Changing a nanobody against a DUF1330 domain-containing protein

The target is a DUF1330 domain-containing protein from Alphaproteobacteria: MVVHFIARLNNIDADAMQGYQQPTAASITAFNGRYLTNSNTITTLEGKPDCQRVVLLEFPDKKQAMDWYKSRLYAPLLAQRIGATDSHFILVE

The starting nanobody, numbered sequentially along its chain: EVQLVESGGGVVQPGGSLRLSCVASRITVSEVIMAWYRQTPGNQRDWLATILWNGFTAYADSVKGRFTVSRDNAKNTVYLQMNSLRPEDTALYYCRDNLWGYWGQGTLVTVSS

The two are predicted to dock like this:
């Protein structure tokens, strides 16, 4: 059963995020994941605006999703993202 | 409820050192992402340092080389060792659980002669 990460990113420091995108995309592919969405063009239909960027990732199963998230390959990129943004990051099964 | 309690703040002279502690309850610090922030009056919190579950650490440029984040799993505690303190390091210091998003109460550090 495929699983999804949903990330909502705020307070994005663009200089601090330099170099994040390409190696992160590669790390996701290495664990058989893919991007469904990676957009900073957000229209709020109900409620209040609450994020600058939304990322939706798909993985084949929970094991591969969590293996990617906890991998040594992703670790330095994860630490970069934590410093460069306010992130809300969840896994949906 | 997750609770994070910071301690170790105080008054120190420029060039001095302090070690801050963040004792966690209802989470295990070795299984989550823990981070340190600081805040001056009227400003948003600034990120300082992160420690991941696997021990990987990262630092903001403003503190790299002077501050070290570490943890003691047996005490469920995260530390911030602050060396070569400067007056601009004066702030309220917080730890945060980035997995659950909880903040501690903060501990005040004042660097002045």
């Amino acid at each position: 059963m495929v699983v999804h990460f949903i990330a909502r990113l705020n307070n994005i420091d663009a200089d601090a995020m330099q170099g994040y995108q390409q190696p992160t995309a590669a790390s996701i592919t290495a664990f058989n994941g893919r991007y469904l969405t990676n957009s900073n063009t957000i229209t709020t239909l109900e409620g209040k605006p609450d994020c600058q960027r939304v990322v939706l990732l798909e993985f084949p199963d929970k094991k591969q999703a969590m293996d990617w998230y906890k991998s040594r390959l992703y670790a330095p990129l994860l630490a970069q993202r934590i410093g460069a943004t306010d992130s809300h990051f969840i896994l949906v099964e | 409820e997750v609770q994070l309690v910071e301690s170790g703040g105080g008054v120190v002279q420029p060039g001095g050192s302090l070690r801050l502690s963040c004792v966690a309850s209802r989470i295990t610090v070795s299984e989550v992402i823990m981070a340190w922030y600081r805040q001056t009056p009227g400003n948003q919190r600034d990120w300082l340092a992160t420690i991941l579950w696997n021990g990987f650490t990262a630092y903001a440029d403003s503190v790299k080389g002077r501050f070290t984040v570490s943890r003691d799993n047996a005490k469920n505690t995260v530390y911030l060792q602050m060396n070569s303190l400067r007056p601009e390091d004066t702030a309220l210091y917080y730890c945060r659980d980035n997995l659950w998003g909880y903040w501690g109460q903060g501990t005040l550090v004042t660097v002045s002669s």

All structures and binding changes here are computed predictions, not laboratory observations.

1. The binder's F56, in CDR2, rests on the target's helical P76 and A79, while its R96, in CDR3, grazes the target's D86. Do F56→W and R96→P improve or worsen predicted binding? They worsen it greatly, so the starting design remains the incumbent. The model cannot place the variant reliably. Tryptophan may be too large, or proline may distort the loop.

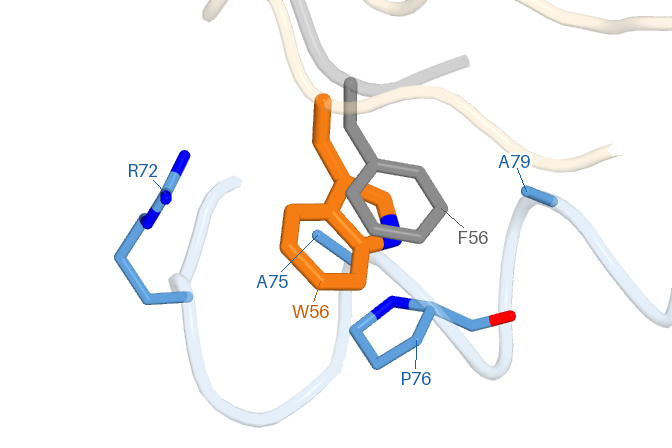
F56→W near target P76 and A79, with the old side chain gray, the new one orange and target residues blue. In every panel, a dashed line is a polar contact in that particular model; the text follows the consensus of the predictions, so the two can differ.

2. In CDR2, T50 touches the target's I82, and L52 its A75 and L78. If T50→H and L52→F were made, would predicted binding suffer? Yes, severely. No dependable pose emerges, perhaps because two new rings crowd the helical surface.

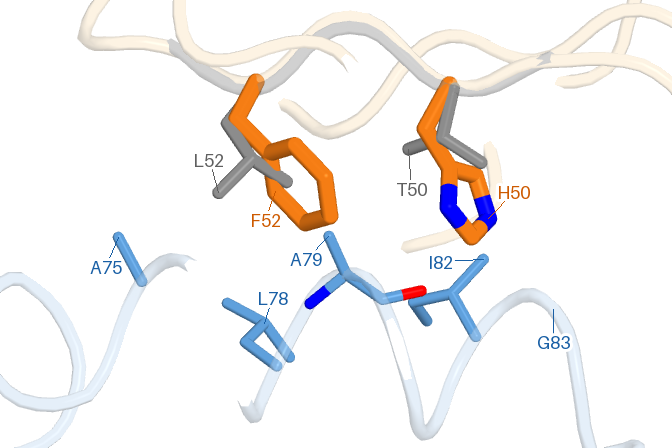
T50→H and L52→F, overlaid on the earlier pose, near target A75, L78 and I82.

3. I33, in CDR1, shares the target's L78 with L52. Would I33→Y and L52→F be worth keeping? No, predicted binding declines sharply, and the docking becomes uncertain. L52→F has now appeared in two poor designs, suggesting limited room, though it never appears alone.

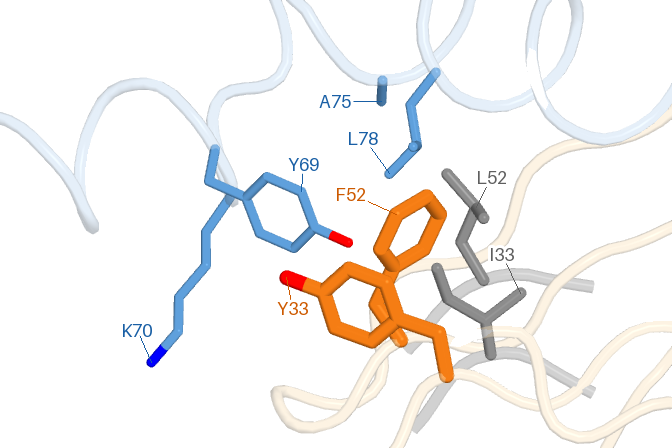
I33→Y and L52→F near target A75 and L78.

4. The binder's N54 has no steady contact, while F56 covers the target's P76 and A79. Do N54→D and F56→Q help or hurt? They hurt predicted binding badly, leaving no trustworthy pose. Polar glutamine is probably a poor substitute for a ring against those nonpolar residues.

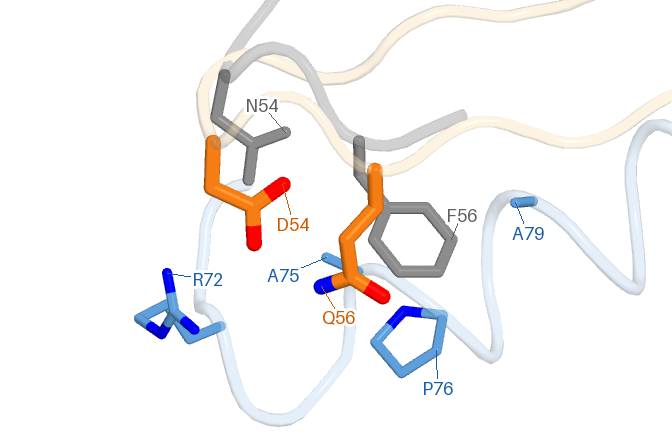
N54→D and F56→Q near target R72, P76 and A79.

5. T50 and CDR3's N98 both meet the target's I82, and F56 meets P76 and A79. Would binding suffer with T50→D, F56→V and N98→T? Yes, the predicted loss is large, and the binder's position is unresolved. Burying a charge beside isoleucine is plausibly costly, and valine may not reach as far as the ring.

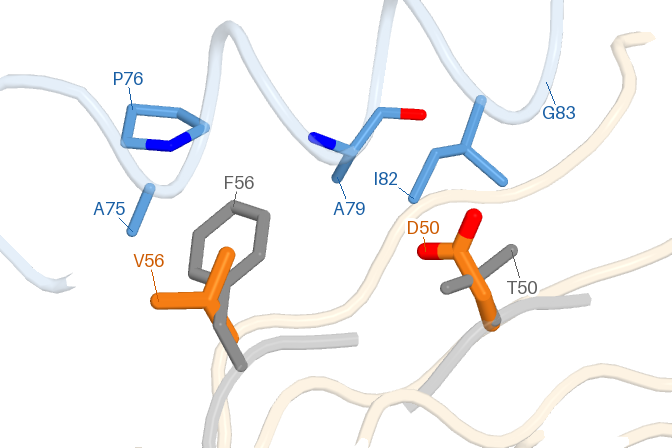
T50→D and F56→V near target P76, A79 and I82.

6. W53, in CDR2, lies against the target's Y69, K70 and L78, and N98 against I82. Are W53→R and N98→F worth adopting? No, modelled binding falls steeply, with no credible complex. Arginine gives up an aromatic face and may be repelled by K70, although phenylalanine could also contribute.

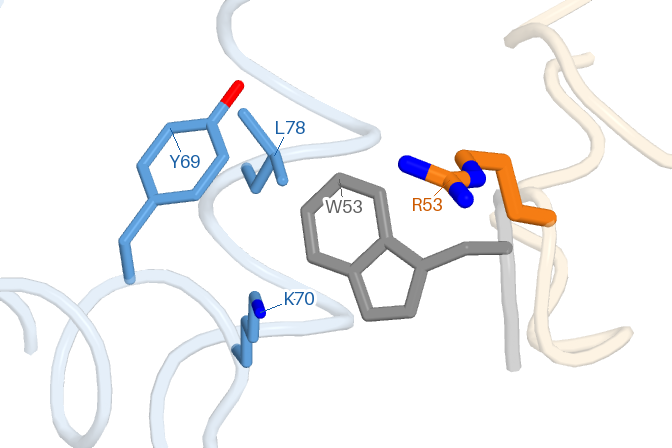
W53→R near target Y69, K70 and L78.

7. I33 contacts the target's L78, and F56 its P76 and A79. Do I33→E and F56→W strengthen or weaken predicted binding? They weaken it greatly, and the pose is again doubtful. Glutamate likely suits a leucine neighbour poorly, and tryptophan's bulk remains a suspect.

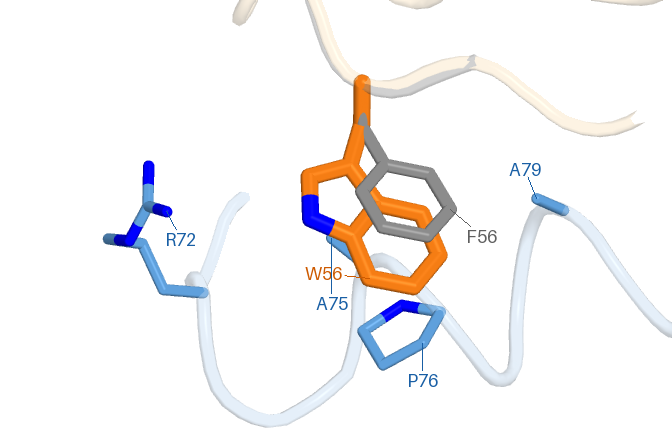
F56→W, overlaid on the earlier pose, near target P76 and A79.

8. T50, W53 and F56 together span the target's Y69, K70, P76, L78, A79 and I82. If T50→P, W53→Q and F56→D were made, would binding suffer? Yes, heavily, by prediction. The model finds no reliable fit, plausibly because both rings give way to polar groups while proline strains the backbone.

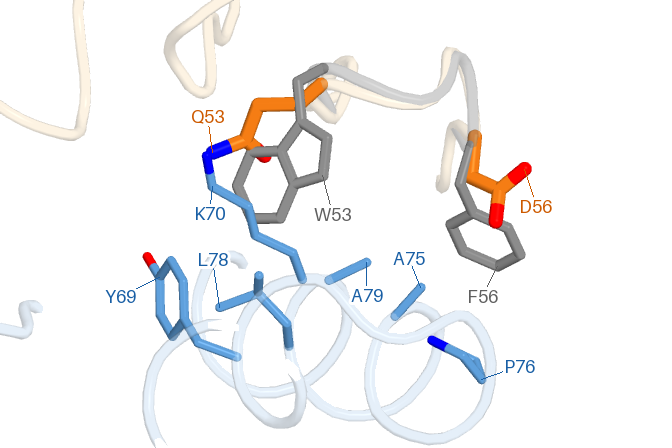
W53→Q and F56→D, overlaid on the earlier pose, near target Y69, L78 and A79.

9. W53 sits on the target's Y69, K70 and L78, while A58 only brushes A79. Would W53→L and A58→S be worth keeping? No, predicted binding drops sharply, and the placement is uncertain. Leucine is nonpolar too, so position 53 may need a flat ring, though serine could share the blame.

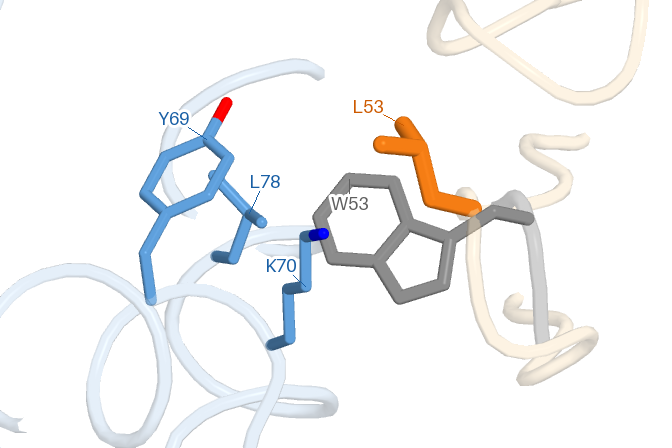
W53→L near target Y69, K70 and L78.

10. W53 touches the target's Y69, K70 and L78, F56 touches P76 and A79, and N98 touches I82. Do W53→F, F56→Y and N98→H improve or worsen predicted binding? They improve it greatly, and this design becomes the incumbent. F53 and H98 keep their predecessors' partners, while Y56 adds the target's A75. Rings of moderate size seem to fit this surface, but no single change can claim the gain.

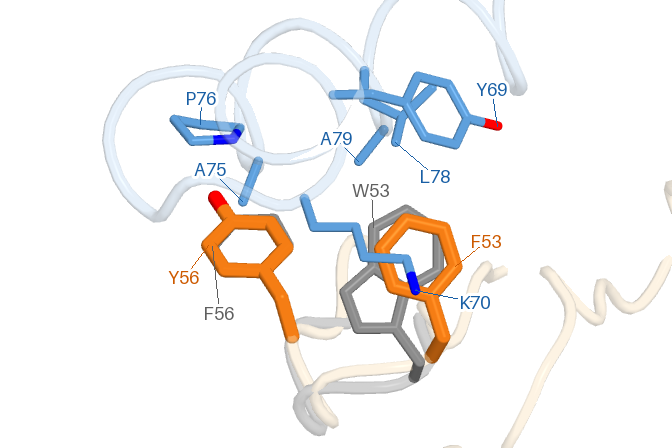
W53→F and F56→Y near target Y69, K70, A75, P76, L78 and A79.

11. In the new incumbent, N54 skims the target's K70, S71 and A75, and CDR3's L99 has no steady partner. Would binding suffer with N54→T and L99→R? No, it is predicted to improve, and both changes carry forward. T54 lightly touches K70 and A75, R99 stays clear, and the binder's L52 gains A79. CDR2 may settle differently, but the new side chains' contacts do not explain the gain.

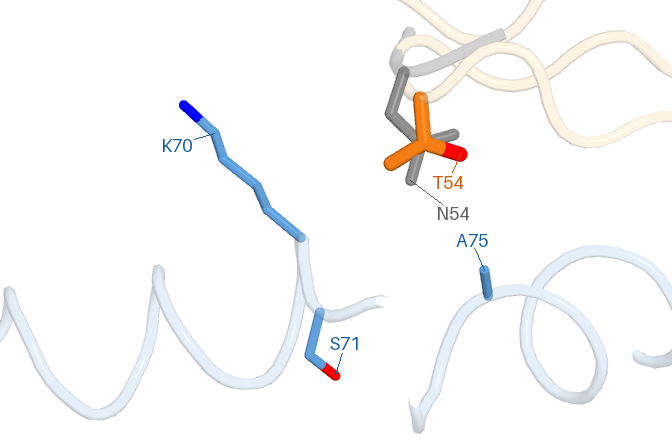
N54→T near target K70, S71 and A75.

12. Y56 covers the target's A75, P76 and A79, and R96 just reaches D86. Are Y56→S and R96→L worth adopting? No, predicted binding declines drastically, and no pose can be trusted. Serine probably leaves the helix uncovered, while leucine cannot pair with aspartate's charge.

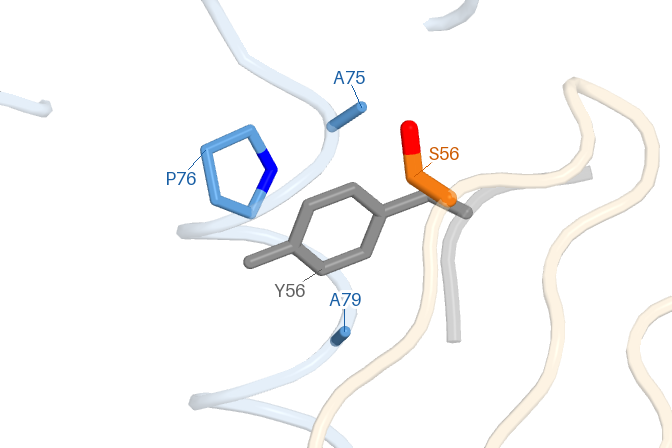
Y56→S near target A75, P76 and A79.

13. F53 rests against the target's Y69, K70 and L78, whereas T57 makes no lasting contact. Do F53→W and T57→I raise or lower predicted binding? They lower it, so the incumbent stands. W53 keeps the same partners and I57 gains none, but L52 loses the target's A79. The larger ring may nudge CDR2 out of position.

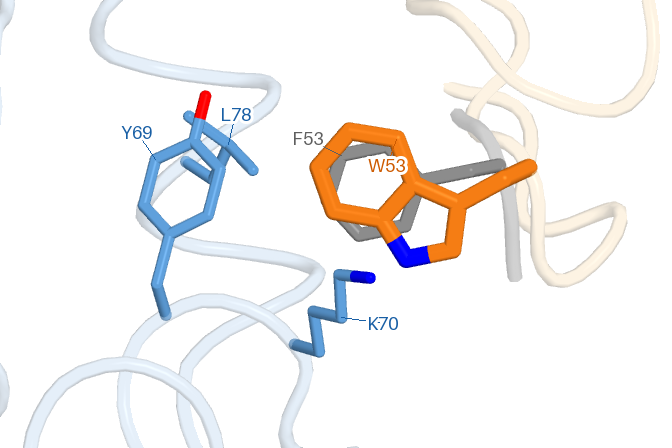
F53→W near target Y69, K70 and L78.

14. F53 meets those same target residues, and H98 leans on I82. If F53→W and H98→Q were made, would predicted binding suffer? Yes, greatly. W53 retains its partners, L52 again loses A79, and Q98 only grazes I82. The steeper fall than in design 13 suggests that histidine's contact with I82 matters.

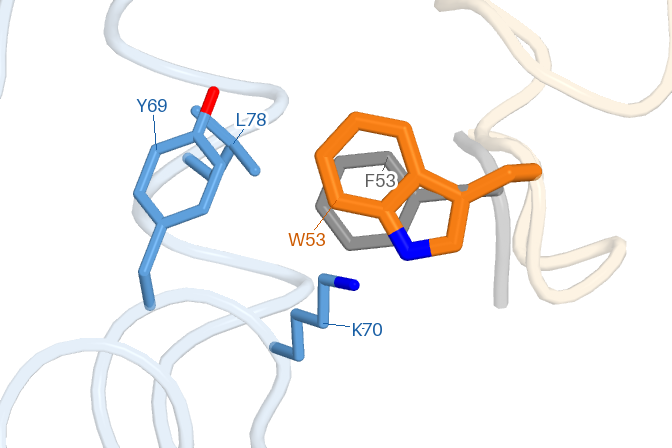
F53→W beside target Y69, K70 and L78.

15. T50 touches the target's I82, while CDR3's W100 has no steady contact. Would T50→V and W100→Y be worth keeping? Yes, predicted binding improves, making this the incumbent. V50 meets both A79 and I82, and Y100 stays off the target. Swapping threonine's hydroxyl for a methyl preserves its shape and likely suits these nonpolar neighbours, though an indirect effect of Y100 is possible.

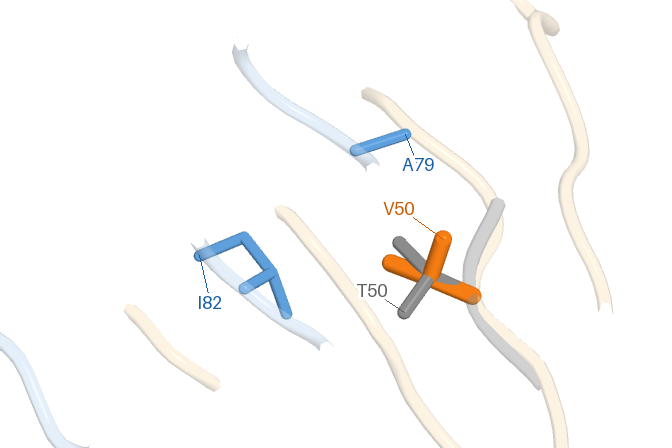
T50→V near target A79 and I82.

16. I33 now contacts the target's L78 and I82, V50 contacts A79 and I82, and Y56 contacts A75, P76 and A79. Do I33→W, V50→W and Y56→F improve or worsen predicted binding? They worsen it greatly, leaving the docking unresolved. Two tryptophans probably overfill the space around I82; phenylalanine was tolerated at 56 in the starting design.

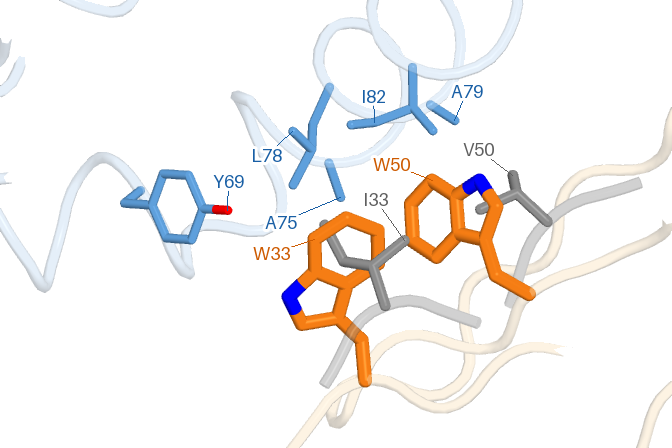
I33→W and V50→W near target L78, A79 and I82.

Design 15 is the best overall, with a confidently modelled interface and far better predicted binding than the start. It carries T50→V, W53→F, N54→T, F56→Y, N98→H, L99→R and W100→Y: EVQLVESGGGVVQPGGSLRLSCVASRITVSEVIMAWYRQTPGNQRDWLAVILFTGYTAYADSVKGRFTVSRDNAKNTVYLQMNSLRPEDTALYYCRDHRYGYWGQGTLVTVSS

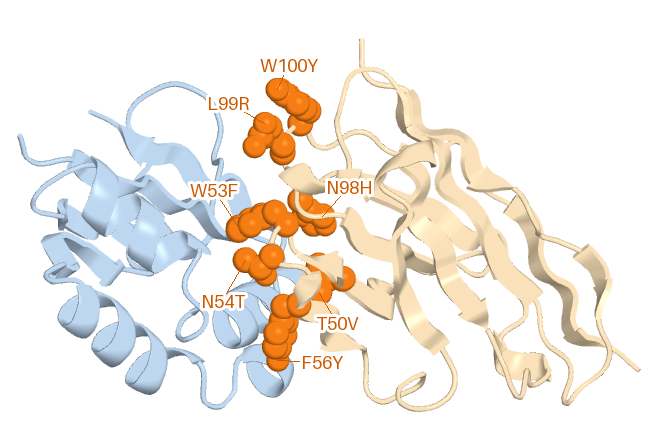
The final complex, with the target pale blue, the binder pale orange and side chains that differ from the start as orange spheres.

The predictions favor a close, mostly nonpolar fit to the target's helical surface. Compact aliphatic side chains suit binder positions 33, 50 and 52, where isoleucine, valine and leucine together cover the target's A75, L78, A79 and I82. Rings suit the other main contacts: F53 against Y69, K70 and L78, Y56 across A75, P76 and A79, and H98 on I82. The framework's W47 rests on the target's G83, and R96 forms a salt bridge with D86 on a target strand in the final model.

The predictions disfavor large rings at 33, 50 and 52, charges against the nonpolar patch, nonaromatic residues at 53 or 56, and replacing R96. They also lean toward phenylalanine over tryptophan at 53 and against tryptophan at 56. Since every design combines changes, each preference remains an inference.